Side-chain swaps in an antibody Fv modelled against a bacterial YCII-related domain-containing protein

The target was a YCII-related domain-containing protein from Bacteria: MPQYAVVAYDYTDAEALDRRLANREAHLAGVRALAQEGCFLSGGAILDDNGKMVGSSAHFQFADRQALEAWLEIEPYMTGRVWERVDIREVKLFDPST

The starting Fv, numbered sequentially along each chain, was: VH: QVQLVQSGAEVKKPGSSVKVSCKASGGSSKKYAFSWVRQAPGQGLEWMGGIMHINGMANYAQKFQGRVTITADESSAYMELSSLRSEDTAVYYCATNSIFTMDTGLYYWGQGTLVTVSS VL: DIQMTQSPSTLSASVGDRVTITCRASQNINDYLAWYQQKPGKAPNLLIYKASTLQTGVPSRFSGSGSGTEFTLTISSLQPDDLATYYCQQGDRGSTFGQGTKVEVK

This is the structural model for those sequences.
């Protein structure tokens, strides 16, 4: 399956972090569901110099880019207005276990 | 809130296939995963497999690998079981959980579909 | 596949008794365990998810505990309406049910 790097950028308004915290459990549940299906490979929050969460960086695999974009349409950080925009790149990840 | 309505009972001959449908209604089903669970007469629950319809990827219990195919569209999930035998006589349930909760519990259940395999 | 083993297979108790059902997983499943009640001729009902969280509308006499490989469903004071078969289910690496525990009320 094709692999994708996703870099997401949070909104920068005063309530943005509150929305991220409010949607965090739903977001993590979705990530766990994808991991069980083999679609989530790695990821985490992007931090600023003060340790504040300001985005996300993740690696996925899906059948194609349209499948990843369909997931993003229902992703709690997209629907909850946590991620303002995302950059998607197809990648070939190194597997350190091989 | 979602309701799951399954297709009607079926009588099948050994060696044939059956396809059971499960329609989700009463709200958006995009945020749910579907599971298929069967129960033979007097027996326990047996998980067959599941699918997240958003990505179309199915997984299967090892016992059913190669005989079961699970698919979904926007509103429905389907389970096809091939090479039927008399021991496949059972009630077949569809059930769902939300993709976006931290639980794995199956909260919504269909009414069940009796599949009888006899010659 | 992860194996789930329930005990006992059948349990008979009086109204008001404390009832305990045990479920063991063949591998660590953290807290990804659910409990179901099934009455004859009906689909199962979810009682508890994530090992210990009571589903909305489930009576407080039901409780769940455990993590890792050993889990317990407890009915603190058995009621006549609790006549049913109970199943555990893991969901961490697929979705395996235990074989069930039939609870009979004396």
């Amino acid at each position: 399956m094709p692999q994708y790097a996703v870099v997401a950028y949070d909104y920068t308004d005063a309530e943005a972090l509150d929305r991220r915290l409010a949607n965090r459990e739903a977001h993590l549940a979705g990530v766990r569901a994808l991991a069980q299906e083999g679609c989530f490979l790695s990821g985490g929050a992007i931090l600023d110099d003060n340790g504040k969460m300001v985005g996300s960086s993740a690696h996925f695999q899906f059948a194609d880019r349209q499948a990843l974009e369909a997931w993003l349409e229902i992703e709690p950080y997209m629907t909850g207005r946590v991620w303002e925009r995302v950059d998607i790149r197809e990648v070939k990840l190194f597997d350190p276990s091989t | 809130q979602v309701q799951l309505v399954q297709s009607g009972a079926e009588v099948k001959k050994p060696g044939s296939s059956v396809k059971v449908s499960c329609k989700a209604s009463g709200g958006s089903s995009k945020k749910y995963a579907f599971s298929w669970v069967r129960q033979a007469p007097g027996q326990g629950l047996e998980w067959m497999g599941g699918i997240m319809h958003i990505n179309g990827m199915a997984n299967y219990a090892q016992k059913f690998q190669g005989r079961v195919t699970i698919t979904a569209d926007e509103s429905s999930a389907y389970m096809e079981l091939s090479s039927l035998r008399s021991e496949d006589t059972a009630v077949y349930y569809c059930a769902t959980n939300s993709i976006f909760t931290m639980d794995t519990g199956l909260y919504y259940w269909g009414q069940g579909t009796l599949v009888t395999v006899s010659s | 596949d992860i194996q789930m083993t329930q005990s006992p297979s059948t349990l008979s108790a009086s109204v008001g008794d404390r009832v305990t059902i045990t479920c063991r997983a063949s591998q660590n499943i953290n807290d990804y365990l659910a409990w179901y009640q099934q009455k004859p001729g009906k689909a199962p009902n979810l009682l508890i998810y994530k090992a210990s969280t009571l589903q909305t509308g489930v009576p407080s006499r039901f409780s769940g505990s455990g993590s890792g490989t050993e889990f317990t469903l407890t009915i603190s004071s058995l009621q006549p309406d609790d006549l049913a078969t109970y199943y555990c289910q893991q969901g961490d690496r697929g979705s395996t049910f235990g074989q069930g525990t039939k609870v009979e009320v004396k």

All structures and effects on binding came from computational prediction, and none was measured.

Trial 1 combined VH K30→N, I99→T and T101→R with VL Y32→F. VH K30 and T101 had grazed target I74 and A29, respectively, VH I99 had rested on target W71, and VL Y32 had packed against target R32 and hydrogen-bonded to it. The variant ranked far worse than the start and could not be placed reliably. A polar threonine beside W71 and the missing tyrosine hydroxyl were both plausible costs.

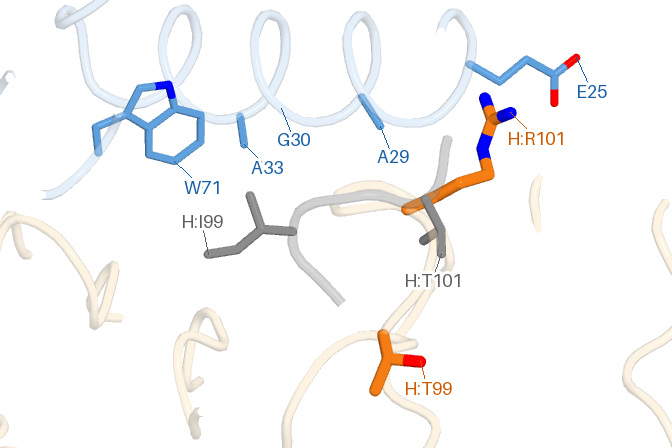
VH I99→T and T101→R, overlaid on the earlier pose near target A29 and W71, with old side chains gray, new ones orange and target residues blue. The close-ups each come from a single predicted structure, whose polar contacts are dashed; the text follows the consensus of the predictions, so the two can differ.

Trial 2 made VH N59→Y, VH F100→W and VL G91→D. VH N59 had brushed target E37, VH F100 had sat among target A26, G30, W71, I74 and P76, and the VL G91 backbone had hydrogen-bonded to target Q36. Predicted affinity decreased sharply, and no dependable binding mode emerged. Tryptophan may have been too large for the nonpolar site that held phenylalanine.

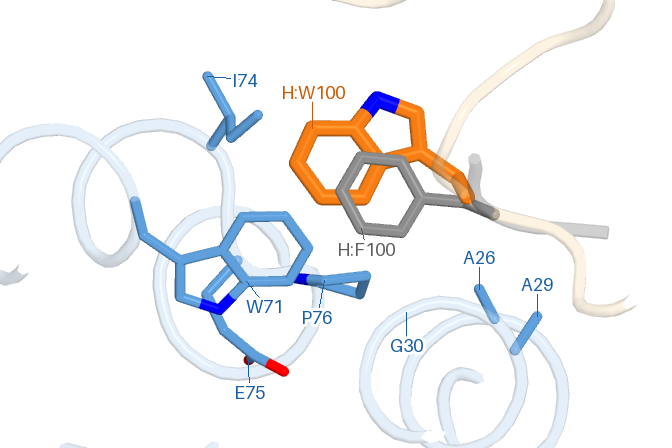
VH F100→W, overlaid on the earlier pose among target A26, G30, W71, I74 and P76.

Trial 3 introduced VH M52→L, VH Y107→D and VL D92→Y. VH M52 had packed against target A33, L34 and E37, VH Y107 had made no lasting contact, and the VL D92 backbone had bonded to target Q36. The variant ranked far better and became the best design so far, carrying all three swaps forward. VH L52 packed only against E37, VH D107 stayed clear, and the VL Y92 backbone bonded to target R32, while VL G91 lost its bond to Q36. VH N55 gained packing and a hydrogen bond at target A67, and VH M57 reached target F62. These distant gains suggested that the whole Fv had settled differently, though no single swap could be credited.

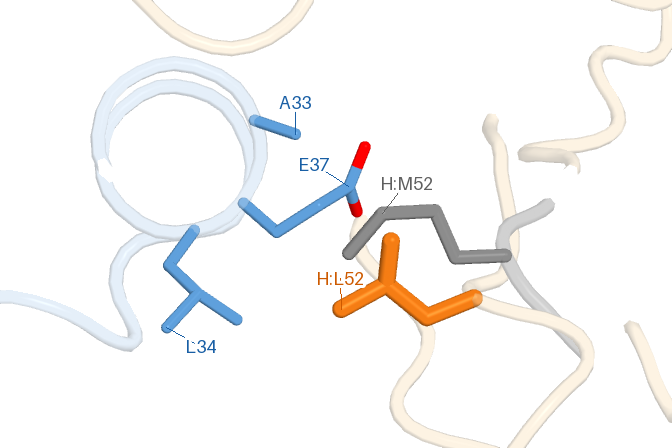
VH M52→L beside target A33, L34 and E37.

Trial 4 comprised VH S28→N, K31→R and I54→L with VL Y92→D. VH S28 and K31 had lacked persistent contacts, VH I54 had packed against target A70, W71 and I74, and the VL Y92 backbone had bonded to target R32. It scored far below the best design so far. VH L54 kept the same partners and VH R31 grazed I74, but VL D92 only brushed target Q36, and the recent gains at target A67 and F62 disappeared. Their loss on restoring aspartate hinted that the tyrosine had helped set the pose.

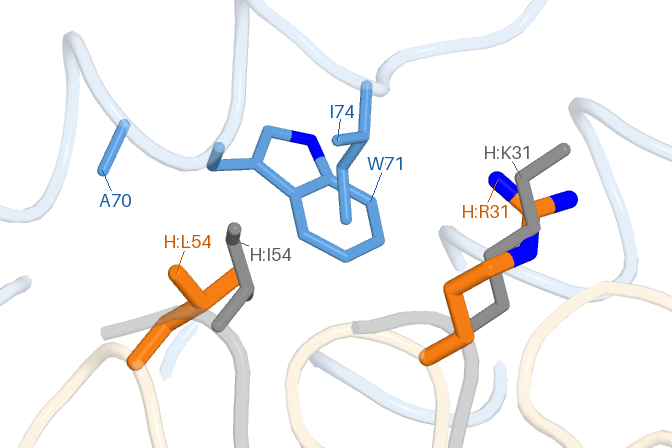
VH I54→L and K31→R near target A70, W71 and I74.

Trial 5 altered CDR-L3 with VL Y92→Q, R93→Y and G94→P. The VL Y92 and G94 backbones had bonded to target R32 and Q36, respectively, and VL R93 had lightly touched target R32, A35 and Q36. This design ranked much lower. VL Y93 packed against Q36, but VL Q92 made only glancing contact and VL P94 no steady contact. The contacts with target A67 and F62 also went. Proline lacks a backbone NH and restricts loop shape, which probably hindered pairing with Q36.

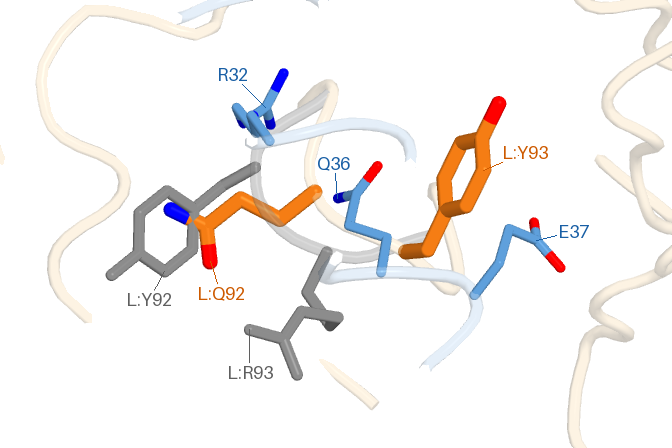
VL R93→Y and Y92→Q near target R32, Q36 and E37, with the old binder overlaid on the new pose.

In trial 6, the swaps were VH M57→Y, I99→V and M102→W. VH M57 had touched target M1, C39, F62 and A63, and VH M102 target L28 and A29. VH I99 had packed against target A33 and W71, its backbone bonded to that of target G30. The variant underperformed badly in silico, and its placement was uncertain. Rigid rings may have fitted poorly where flexible methionines had lain, and valine may have been too short to cover W71.

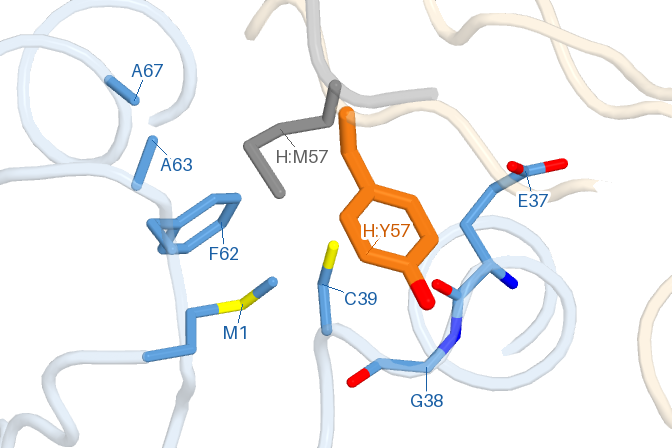
VH M57→Y, overlaid on the earlier pose near target M1, C39, F62 and A63.

Trial 7 joined VH N55→S to VL Y32→W and G91→L. VH N55 had packed against target A67 and bonded to its backbone, VL Y32 had lain against target R32, and VL G91 had skimmed target R32 and Q36. A large decrease in predicted affinity followed. VH S55 met target F62, VL W32 stayed on R32 and the VL L91 backbone bonded to Q36. However, the VL Y92 bond to R32 and the backbone pairing of VL G94 with Q36 were lost, suggesting that the added VL bulk had displaced CDR-L3.

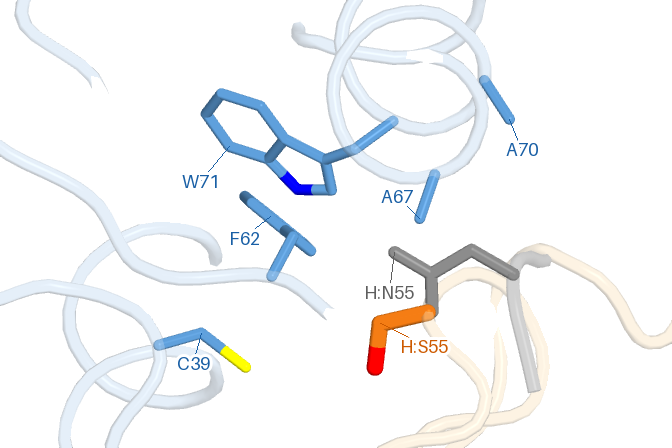
VH N55→S near target C39, F62 and A67.

Trial 8 contained VH I54→L, A58→T and T104→G with VL Y32→W. VH I54 had packed against target A70, W71 and I74, VH A58 had brushed target E37, VH T104 had lacked a steady partner, and VL Y32 had rested on target R32. It ranked lower than the best design so far. VH L54 and T58 kept the old contacts, VH G104 grazed target Q36, and VL W32 extended to target A35. Hydrogen bonds formed from VH I51 to E37 and VH N59 to Q36, but those from VL Y92 to R32 and VL G94 to Q36 broke. As in trial 7, tryptophan may have crowded CDR-L3.

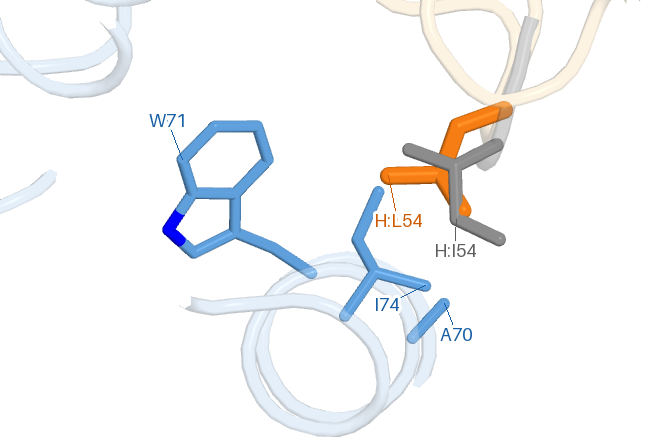
VH I54→L against target A70, W71 and I74.

Trial 9 applied VH T101→L, VL Y92→E and VL R93→F. VH T101 had skimmed target A29, the VL Y92 backbone had bonded to target R32, and VL R93 had brushed target R32, A35 and Q36. The result ranked far worse, with no reliable pose. Glutamate might have paired with R32, but any such benefit apparently failed to offset the other changes, including removal of the tyrosine ring.

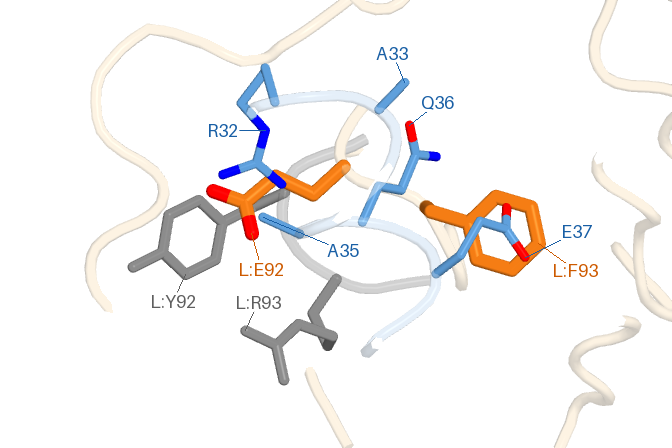
VL R93→F and Y92→E, overlaid on the earlier pose near target R32, A35 and Q36.

Trial 10 brought together VH F100→L, VL Y32→F and VL G94→S. VH F100 had occupied the site formed by target A26, G30, W71, I74 and P76, VL Y32 had packed against target R32, and the VL G94 backbone had bonded to target Q36. Predicted affinity decreased steeply. Both VL positions kept their contacts, whereas VH L100 retained only W71 and P76. VH K30 gained a salt bridge to target E73, and VH N55 left target A67. Incomplete filling of the phenylalanine site was the likeliest cost.

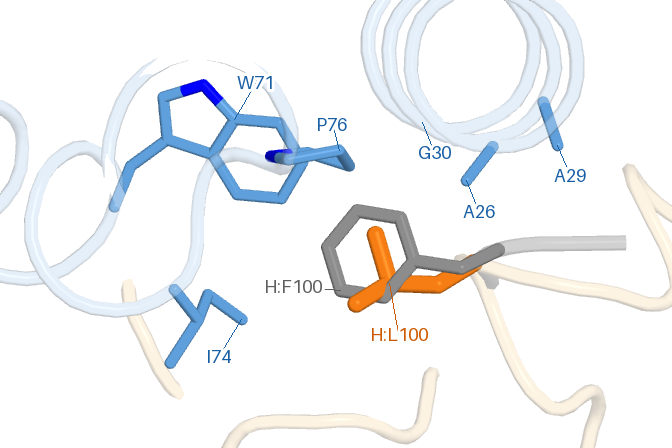
VH F100→L among target A26, G30, W71, I74 and P76.

Trial 11 paired VH T101→L with VL Y32→W, G91→L and Y92→D. VH T101 had grazed target A29. Around target R32, VL Y32 had packed, the VL Y92 backbone had hydrogen-bonded, and VL G91 had made light contact, also brushing target Q36. The variant scored far below the best design so far and yielded no trustworthy complex. Reshaping so much of the surface around R32 may have been responsible.

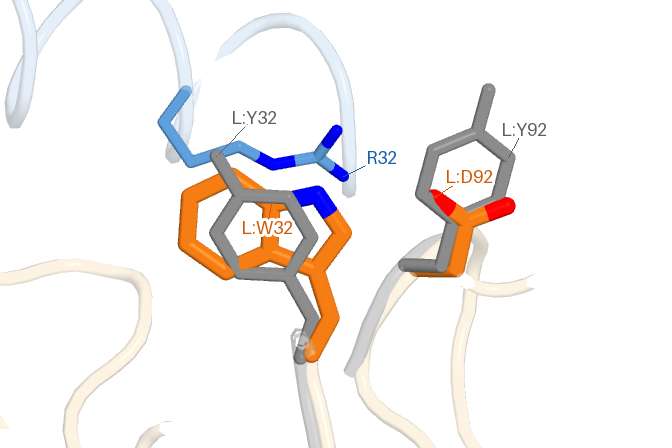
VL Y92→D and Y32→W, overlaid on the earlier pose beside target R32.

Trial 12 consisted of VH L52→F, N55→F and M102→Y with VL G91→D. VH L52 had packed against target E37, VH N55 had bonded to target A67, VH M102 had covered target L28 and A29, and VL G91 had brushed target R32 and Q36. It ranked much lower, and its binding mode was unresolved. The new aromatic rings may have been too bulky to lie against the target's helices.

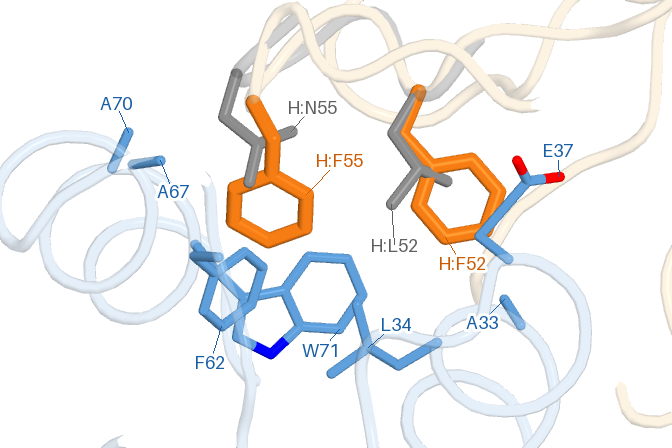
VH N55→F and L52→F, overlaid on the earlier pose near target L34, E37, F62 and A67.

Trial 13 made VH G50→L, N55→S and S98→Y with VL N30→Y. VH G50 had grazed target E37, VH N55 had packed against and bonded to target A67, and VH S98 and VL N30 had made no lasting contact. The variant outperformed the best design so far in silico and replaced it, with all four swaps retained. VH L50 and S55 only brushed target E37 and C39, respectively, and neither tyrosine engaged the target. Elsewhere, VH K31 packed against target I74, VH L52 against target A33, and VL Y32 hydrogen-bonded to target R32, while VH M57 left target C39, F62 and A63. The swapped residues' own contacts did not explain the gain, which may have come from altered loop support.

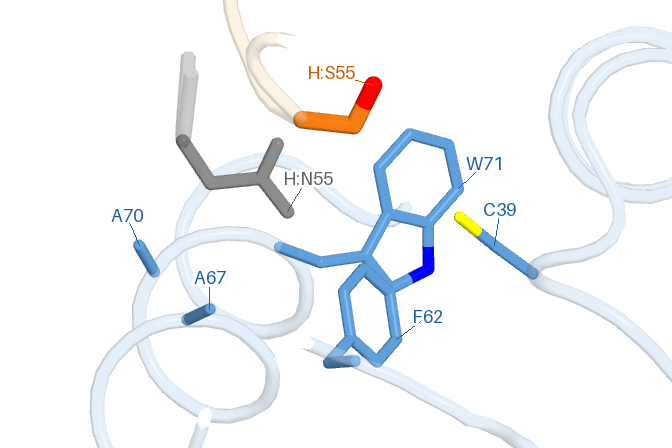
VH N55→S near target C39, F62, A67 and W71.

Trial 14 introduced VH L52→R, VH T101→H and VL Y32→Q. VH L52 had packed against target A33, L34 and E37, VH T101 had skimmed target A29, and VL Y32 had packed against and bonded to target R32. Predicted affinity decreased greatly, and the Fv could not be positioned with confidence. Although arginine could in principle pair with E37, it probably suited A33 and L34 poorly, and glutamine offered R32 no ring to lie against.

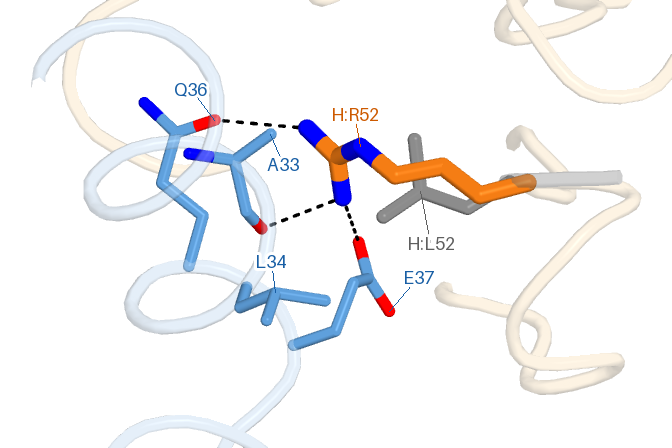
VH L52→R beside target A33, L34, Q36 and E37.

Trial 15 combined VH L52→F, I54→L, A58→T and D107→F. VH L52 had contacted target A33, L34 and E37, and VH I54 target A70, W71 and I74. VH A58 had brushed E37, and VH D107 had no steady partner. This variant ranked far worse and lacked a credible pose. Since the swaps at VH 54 and 58 had allowed a pose in trial 8, suspicion fell on the phenylalanines, though the background also differed.

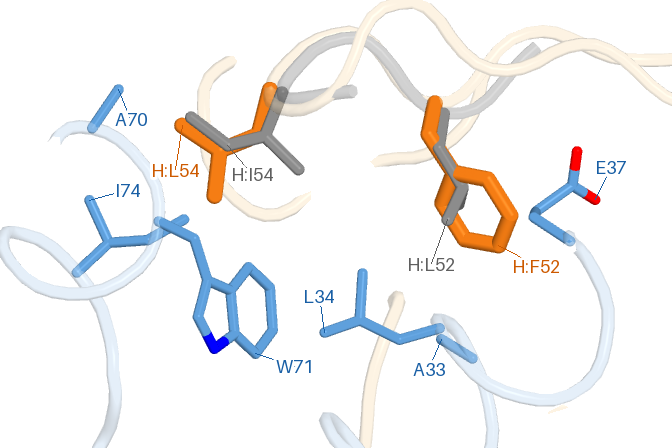
VH I54→L and L52→F, overlaid on the earlier pose near target A33, L34, E37, W71 and I74.

Trial 16 comprised VH L52→M, I54→F and I99→F with VL R93→L. VH L52 had packed against target A33, L34 and E37, VH I54 against target A70, W71 and I74, and VH I99 against W71, while VL R93 had grazed target Q36. The variant underperformed by a wide margin in silico. VH M52 touched E37 and target C39, VH F54 added target F62, VH F99 added A33 and a backbone bond to target G30, and VL L93 still grazed Q36. However, VL Y92 lost its bonds to target R32 and Q36, suggesting that the larger VH side chains had shifted the Fv at the expense of VL.

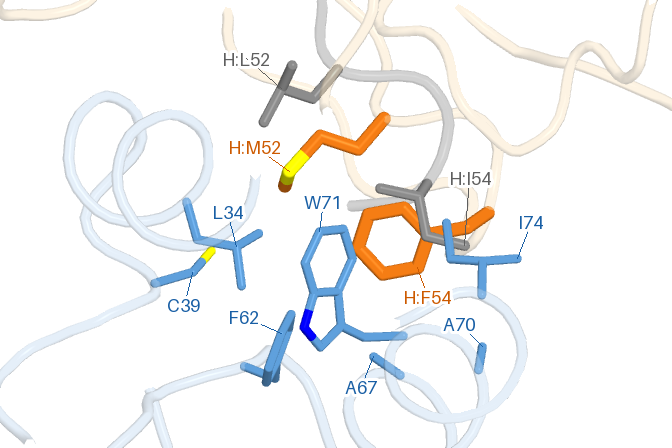
VH I54→F and L52→M near target L34, C39, F62, W71 and I74.

The best design overall came from trial 13 and ranked far better than the start, with a confidently predicted interface. It carried VH G50→L, M52→L, N55→S, S98→Y and Y107→D, and VL N30→Y and D92→Y: VH: QVQLVQSGAEVKKPGSSVKVSCKASGGSSKKYAFSWVRQAPGQGLEWMGLILHISGMANYAQKFQGRVTITADESSAYMELSSLRSEDTAVYYCATNYIFTMDTGLDYWGQGTLVTVSS VL: DIQMTQSPSTLSASVGDRVTITCRASQNIYDYLAWYQQKPGKAPNLLIYKASTLQTGVPSRFSGSGSGTEFTLTISSLQPDDLATYYCQQGYRGSTFGQGTKVEVK

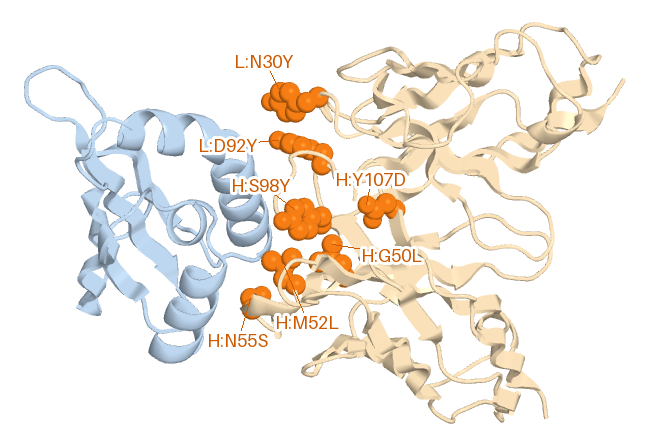
The final complex, with the target pale blue, the binder pale orange and side chains differing from the start as orange spheres.

For this target, the predictions favored a closely fitted nonpolar VH surface. Phenylalanine at VH 100 filled the site between target A26, G30, W71, I74 and P76, with isoleucines at VH 54 and 99 also against W71 and VH K31 against I74. Leucine at VH 52 covered target A33, L34 and E37, while flexible methionines at VH 57 and 102 met target M1 and E37, and target L28 and A29, respectively. In VL, the predictions favored tyrosine at 32, packing against and bonding to target R32, and tyrosine at 92, whose backbone bonded to target R32 and Q36.

They disfavored variants with aromatic residues at the aliphatic VH positions, leucine or tryptophan at VH 100, larger residues at VH 101 or VL 91, or replacements for VL Y32 or Y92. Extra contacts elsewhere did not compensate when the CDR-L3 backbone bonds were lost. Because every trial combined several swaps, these preferences remained inferences about individual positions.